# A nanobody on the helices and loops of a UspA domain

The nanobody covered a surface of helices and adjoining loops on a UspA domain-containing protein from Rhodobacterales. Leucine, isoleucine, valine and proline made up much of this surface, interspersed with charged side chains.

Target sequence: MFKHIMIPVDLRLPDPVPKALKLAIKFARTDGARLTLVNVYGEQASDAPGGKAAEEMVAVLAREIGAGLGNPVDGIAIYSVDIAAEVDSILAKTAEEIEADLVVVGSHAPRLLDYIFSSHGGYLVRHSKASVFVVR

Starting nanobody: QVQLQESGGGLVQAGGSLRLSCAASGSTSDFVFMGWYRQAPGKLRELVAAIFTGGPELYADSVKGRFTISRDNAKNTVYLQMNSLKAEDTAVYYCNALQFPDDDFGSYWGQGTQVTVSS

This is the structural model for those sequences.
């Protein structure tokens, strides 16, 4: 039984409601878990929205999902200088910081598993590691 | 079966205006989100504007102050008023709608309507 589920979201992507998001909502409903939506944003060539827009998007989505779900749903927007280079490490760090026990992601997260399961930096935190559900 | 139908696209001169409409049919539930995406040739589809049931609106930075989204819940229709059009607004515009009927998160797309802005 999961207690806290983390899921990356972005309505600005070509597929705003991927299968991963649908599954995260189903898991949260089934387990009565809290759900945290995470948007990693930056100054992309196709769009340069300020952090305010990303915060507003994820907050509004969290409120609407929370109203339909009946569980606590929160939204977090996190700035990245280079999303392609940093998104997996940011997600792994965020999952640890909010104490998520499940992270649900789409198939395009090849290094997230490395960051979540092989934390071999010079100083390690003794914590239960989150489960990762990869949706293809 | 939910279906979305866009209308109002066409050819317009730069600086001109268009109003897009998207009518939803086949639904017994309200949509929690209705929005417009666009796709130019060789580009990825991107969000343009969205409106949530509670009233909040989102806009891409590139269209803020020029485009206005609005919704008529009685007709299950969303509108996109596009003013001060620029050549870079040329794209196929797609309507998207989301709903949470009971336990499933439904996402539906229209067929698209072409908008062409001439210099």
């Amino acid at each position: 039984m999961f207690k806290h589920i983390m899921i990356p979201v972005d309505l600005r992507l070509p597929d705003p409601v991927p299968k991963a998001l649908k599954l995260a909502i189903k898991f949260a409903r089934t387990d009565g878990a809290r759900l945290t939506l995470v948007n990693v944003y930056g100054e992309q060539a196709s769009d340069a929205p300020g952090g305010k827009a990303a915060e507003e998007m994820v907050a509004v989505l969290a409120r609407e999902i929370g109203a339909g779900l009946g569980n606590p749903v929160d939204g977090i927007a996190i700035y990245s200088v280079d999303i392609a280079a940093e998104v997996d490490s940011i997600l792994a760090k965020t999952a640890e910081e909010i104490e998520a026990d499940l992270v649900v992601v789409g198939s395009h997260a090849p290094r997230l598993l490395d960051y979540i399961f092989s934390s071999h930096g010079g100083y390690l935190v003794r914590h239960s590691k989150a489960s990762v559900f990869v949706v293809r | 079966q939910v279906q979305l139908q866009e209308s109002g696209g066409g050819l317009v001169q730069a600086g001109g205006s268009l109003r897009l409409s998207c009518a939803a049919s086949g639904s017994t539930s309200d949509f929690v989100f209705m929005g417009w995406y666009r796709q130019a040739p060789g580009k990825l589809r991107e969000l343009v504007a969205a409106i949530f049931t509670g009233g909040p609106e989102l806009y891409a930075d590139s269209v803020k102050g020029r485009f206005t989204i609005s919704r008529d819940n009685a007709k299950n229709t969303v509108y996109l008023q596009m003013n001060s059009l620029k050549a870079e607004d040329t794209a196929v515009y797609y309507c998207n709608a989301l709903q949470f009927p009971d336990d499933d998160f439904g996402s539906y797309w229209g067929q698209g309507t072409q908008v062409t802005v001439s210099s």

All structures and binding effects described here were inferred by computation, not observed. Numbering runs sequentially along each chain, without an antibody scheme.

Initially, the binder's framework met the target loop from L11 to P16, CDR2 lay against target M57, V60 and L61, and CDR3 covered target V17, I25 and I65. Each candidate was made from the working design, the best so far, and compared with it.

## CDR2 and the helix bearing target M57

The first candidate combined F to I at position 52 with L to Y at position 58, and predicted affinity decreased sharply. Binder F52 had rested on target V60 and L61, and binder L58 on target M57. No reliable binding arrangement emerged, so neither substitution could be blamed individually.

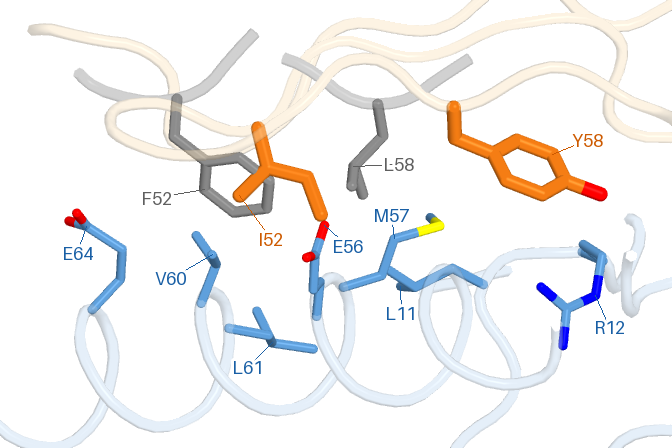
F to I at position 52 and L to Y at position 58 near target M57, V60 and L61, with old side chains gray, new ones orange and target residues blue. Only one of the repeated predictions is pictured each time, with dashes for its possible hydrogen bonds; only those that persist from model to model count as bonds in the text.

L to F at position 58, with G to N at position 106, was predicted to improve binding. The new ring reached target E56 as well as M57, plausibly covering more of the helix. In CDR3, N106 grazed target K22, and the backbone of binder D102 gained a hydrogen bond to target R29. Both substitutions entered the working design, their contributions unresolved.

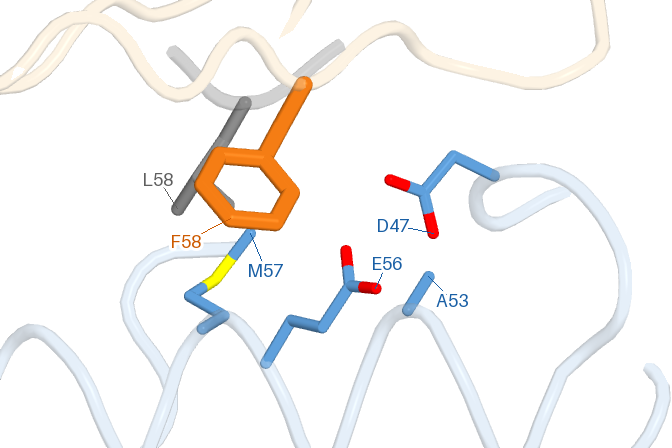
L to F at position 58 near target E56 and M57.

## CDR3 and its surroundings

Pairing D to P at position 103 with F to I at position 105 left predicted affinity about the same. Proline settled against target R29 and L69. Isoleucine kept the ring's contacts with target V17, L21 and I25, adding I65 and a backbone hydrogen bond to K22. Binder D102 lost its bond to R29, perhaps offsetting these gains, and the pair was dropped.

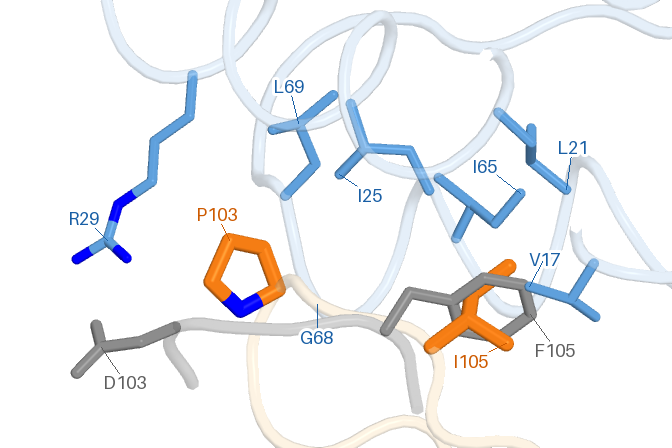
D to P at position 103 and F to I at position 105 near target V17, L21, I25 and R29.

D to E at position 103 had no appreciable effect on predicted binding and was not kept. Aspartate had only brushed target R29. Glutamate hydrogen-bonded to it through the backbone, which made no use of the longer acidic side chain.

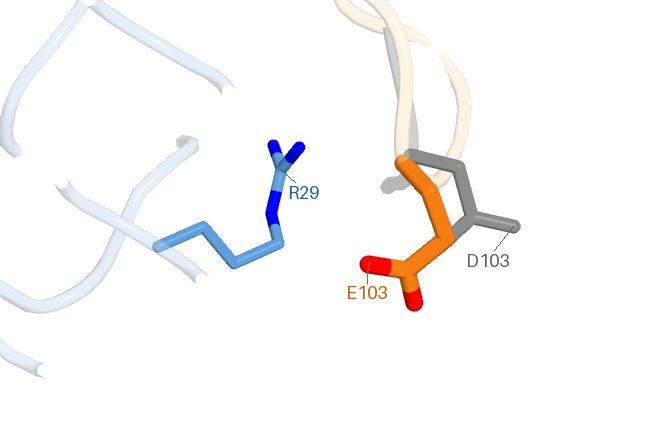
D to E at position 103 beside target R29.

Back in CDR2, Y to F at position 59 was also neutral for predicted affinity. Neither ring touched the target consistently, so the hydroxyl appeared to matter little. Tyrosine stayed.

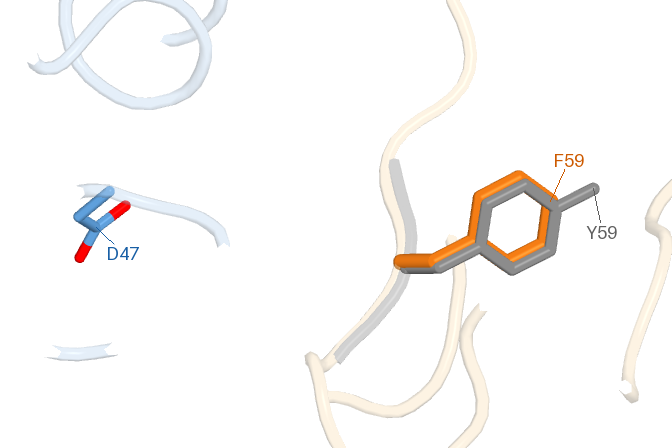
Y to F at position 59 near target D47.

A candidate carrying D to E at position 102 and F to W at position 105 was predicted to impair binding. Glutamate preserved the backbone bond to target R29. Tryptophan kept target V17 and I25 but traded L21 for L61 and I65. Its bulk may have fitted poorly, although the rejected pair did not isolate that effect.

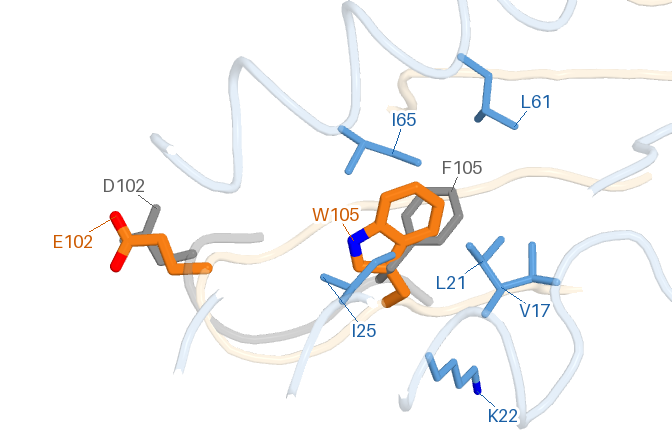
D to E at position 102 and F to W at position 105 near target V17, L21, I25, L61 and I65.

With F to R at position 100, predicted affinity decreased. Phenylalanine had covered target I25, I65, G68 and L69, whereas arginine formed a salt bridge with target E64. The ion pair apparently could not repay the lost nonpolar contact, and F100 remained.

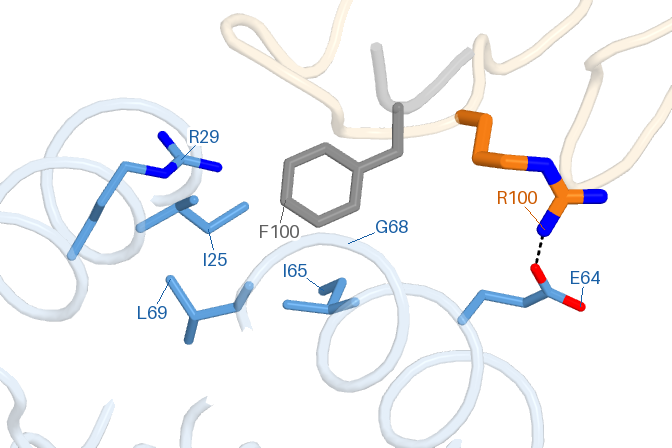
F to R at position 100 near target I25, E64, I65 and L69.

## CDR2 at target V60 and L61

F to D at position 52 was predicted to impair binding severely. The ring had lain among target L11, M57, V60 and L61, where a charge would be costly to bury. Aspartate instead paired with target R63 as the nanobody shifted, and binder F33 and Y37 lost their hold on the loop bearing target L11. The candidate was discarded.

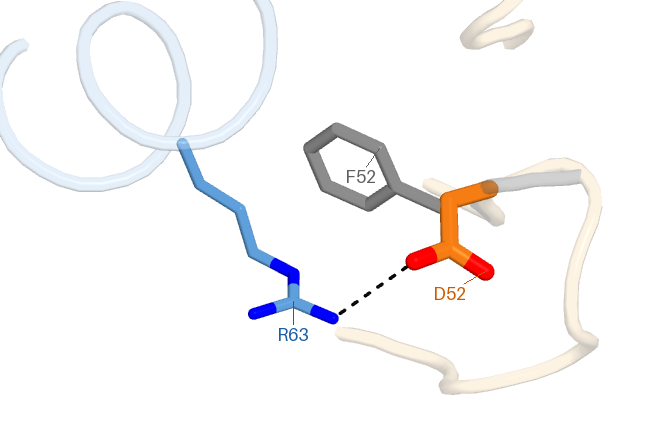
F to D at position 52 with target R63, the old binder laid onto the new pose.

## CDR3 along the helix bearing target I25

Predicted affinity held steady after D to N at position 104. Neither residue made a persistent target contact in this comparison, and aspartate was retained.

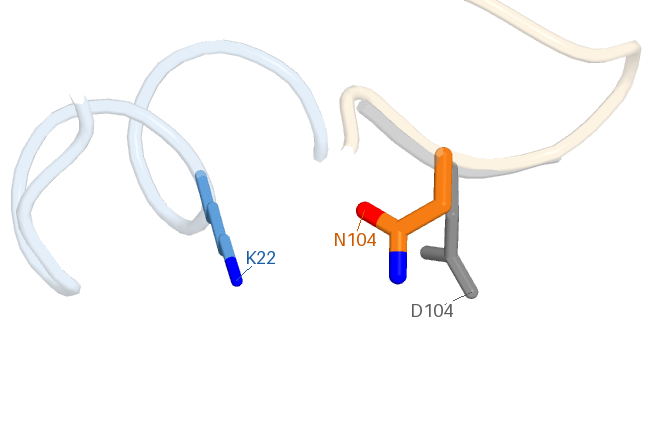
D to N at position 104 near target K22.

F to L at position 105 increased predicted affinity and joined the working design. Both side chains touched target V17, L21 and I25, so the contacts alone did not explain the gain. The smaller, more flexible leucine may have fitted this nonpolar patch more comfortably.

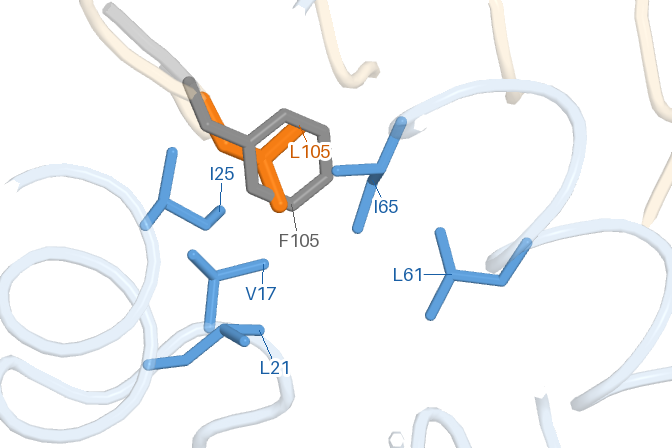
F to L at position 105 among target V17, L21 and I25.

D to W at position 104 was predicted to impair binding and was rejected. In the updated working design, aspartate formed a salt bridge with target K26, while tryptophan merely leaned on that lysine. Binder L47 and F52 also lost target M57. Since removing the charge had earlier been harmless, bulk may have contributed.

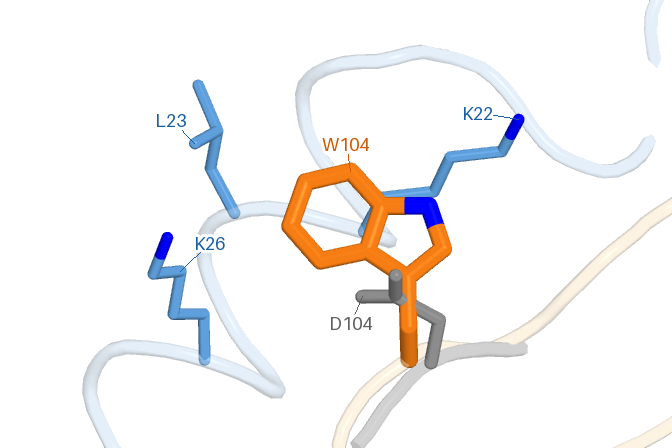
D to W at position 104 near target K22, L23 and K26.

Together, L to V at position 98 and D to R at position 103 made little difference to predicted binding. Valine still touched target V17. Arginine kept contact with target R29 and added hydrogen bonds to it and to the backbone of target L69, but binder L47 and F52 again lost target M57. Neither substitution was adopted.

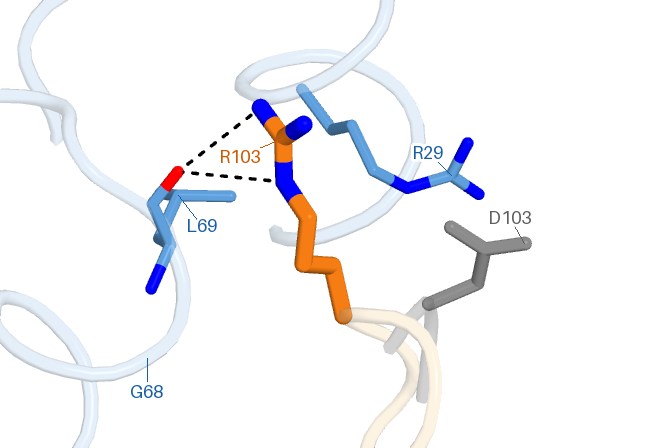
D to R at position 103 near target R29, G68 and L69.

Predicted affinity decreased steeply with L to K at position 105. Lysine found no steady contact where leucine had covered target V17, L21 and I25, and binder F100 lost target G68 and L69. The patch seemed unable to accommodate a charge, so leucine stayed.

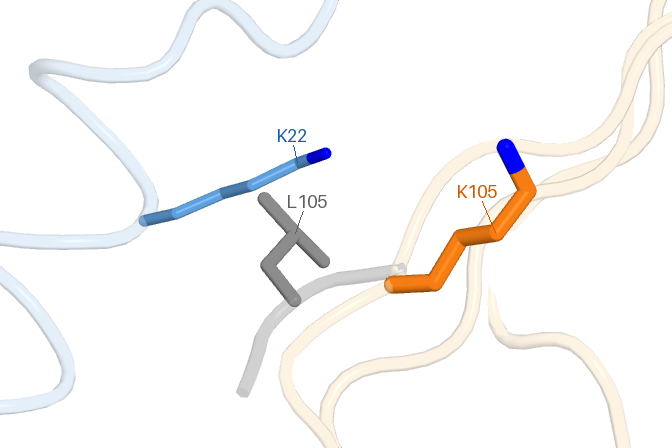
L to K at position 105 with target K22, the old binder laid onto the new pose.

## The CDR loops around target E64 and L11

G to S at position 54, combined with D to G at position 103, was predicted to improve binding. In CDR2, serine hydrogen-bonded to target E64, which glycine had hardly reached. In CDR3, the new glycine only skimmed target I25 and R29. The hydrogen bond was a plausible benefit, but the substitutions were not separated, and both were carried forward.

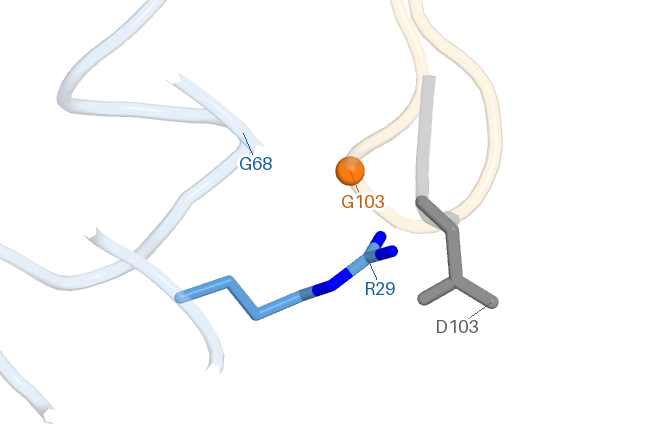
D to G at position 103 near target R29 and G68.

In CDR1, F to M at position 33 left predicted affinity essentially unchanged. Contact with target L11 became slight, while binder F58 gained target V60, possibly compensating. F33 was kept.

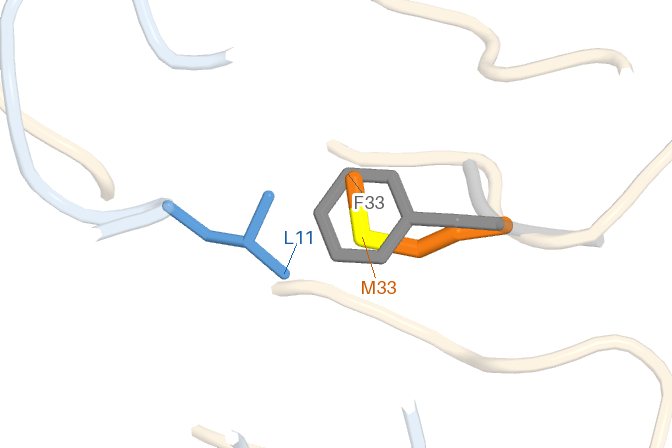
F to M at position 33 beside target L11.

F to I at position 52, now alone, was predicted to impair binding greatly and was discarded. Isoleucine retained target V60 but not M57 or L61, and hydrogen bonds from binder S54 to target E64 and binder S62 to target D47 disappeared. Nonpolar character alone seemed insufficient without the ring's breadth. This loss could also account for the first candidate's outcome.

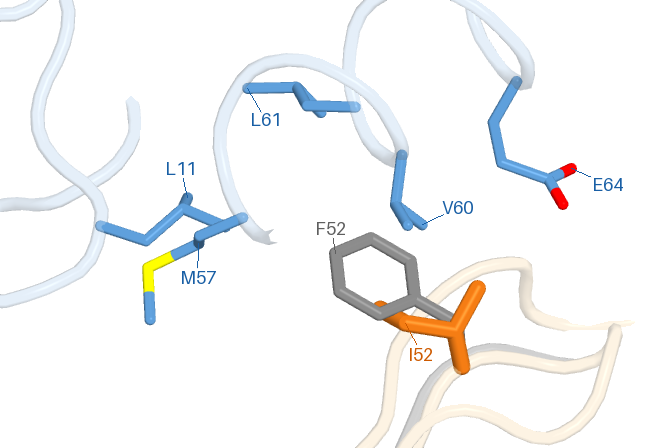
F to I at position 52 near target M57, V60 and L61.

T to S at position 53 with F to L at position 100 produced no clear change in predicted affinity. Serine gained a hydrogen bond to target E64, where threonine had no steady contact. Leucine held target I65 and G68 but gave up I25 and L69. The effects may have cancelled, and the pair was not adopted.

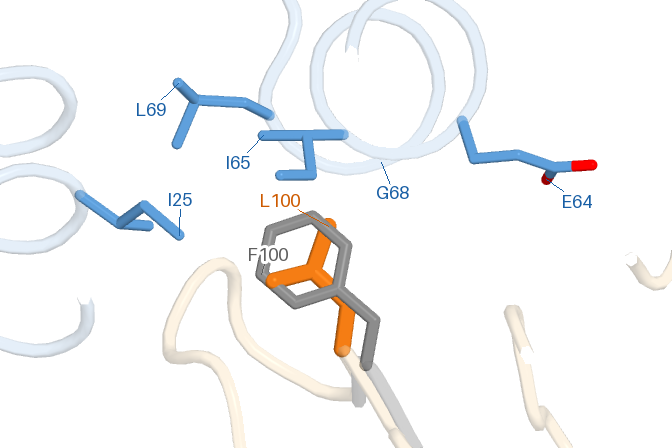
F to L at position 100 near target I25, I65, G68 and L69.

## The interface as a whole

The best design carried S54, F58, G103, L105 and N106. Its predicted affinity was far higher than that of the starting nanobody, and its interface was modelled with confidence.

Final nanobody: QVQLQESGGGLVQAGGSLRLSCAASGSTSDFVFMGWYRQAPGKLRELVAAIFTSGPEFYADSVKGRFTISRDNAKNTVYLQMNSLKAEDTAVYYCNALQFPDGDLNSYWGQGTQVTVSS

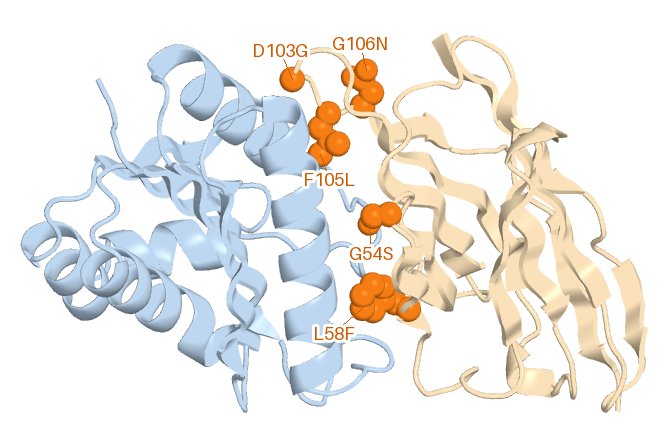
The final complex, with the target pale blue, the binder pale orange and side chains that differ from the start as orange spheres.

The predictions favored well-fitted nonpolar side chains at three binder positions: phenylalanine at 52 against target M57, V60 and L61; leucine at 105 against target V17, L21 and I25; and phenylalanine at 100 over target I25, I65, G68 and L69, where leucine was tolerated in one pairing. Binder F58 on target E56 and M57 and binder S54 bonding to target E64 were also favored, each alongside another substitution. Framework Y37 and R45, never varied, held the backbone of target L11 and P14, while binder position 103 accepted diverse residues.

The predictions argued against charges at binder positions 52, 100 and 105, even where a salt bridge formed. They also disfavored isoleucine at 52, tryptophan at 104 and, less certainly, tryptophan at 105.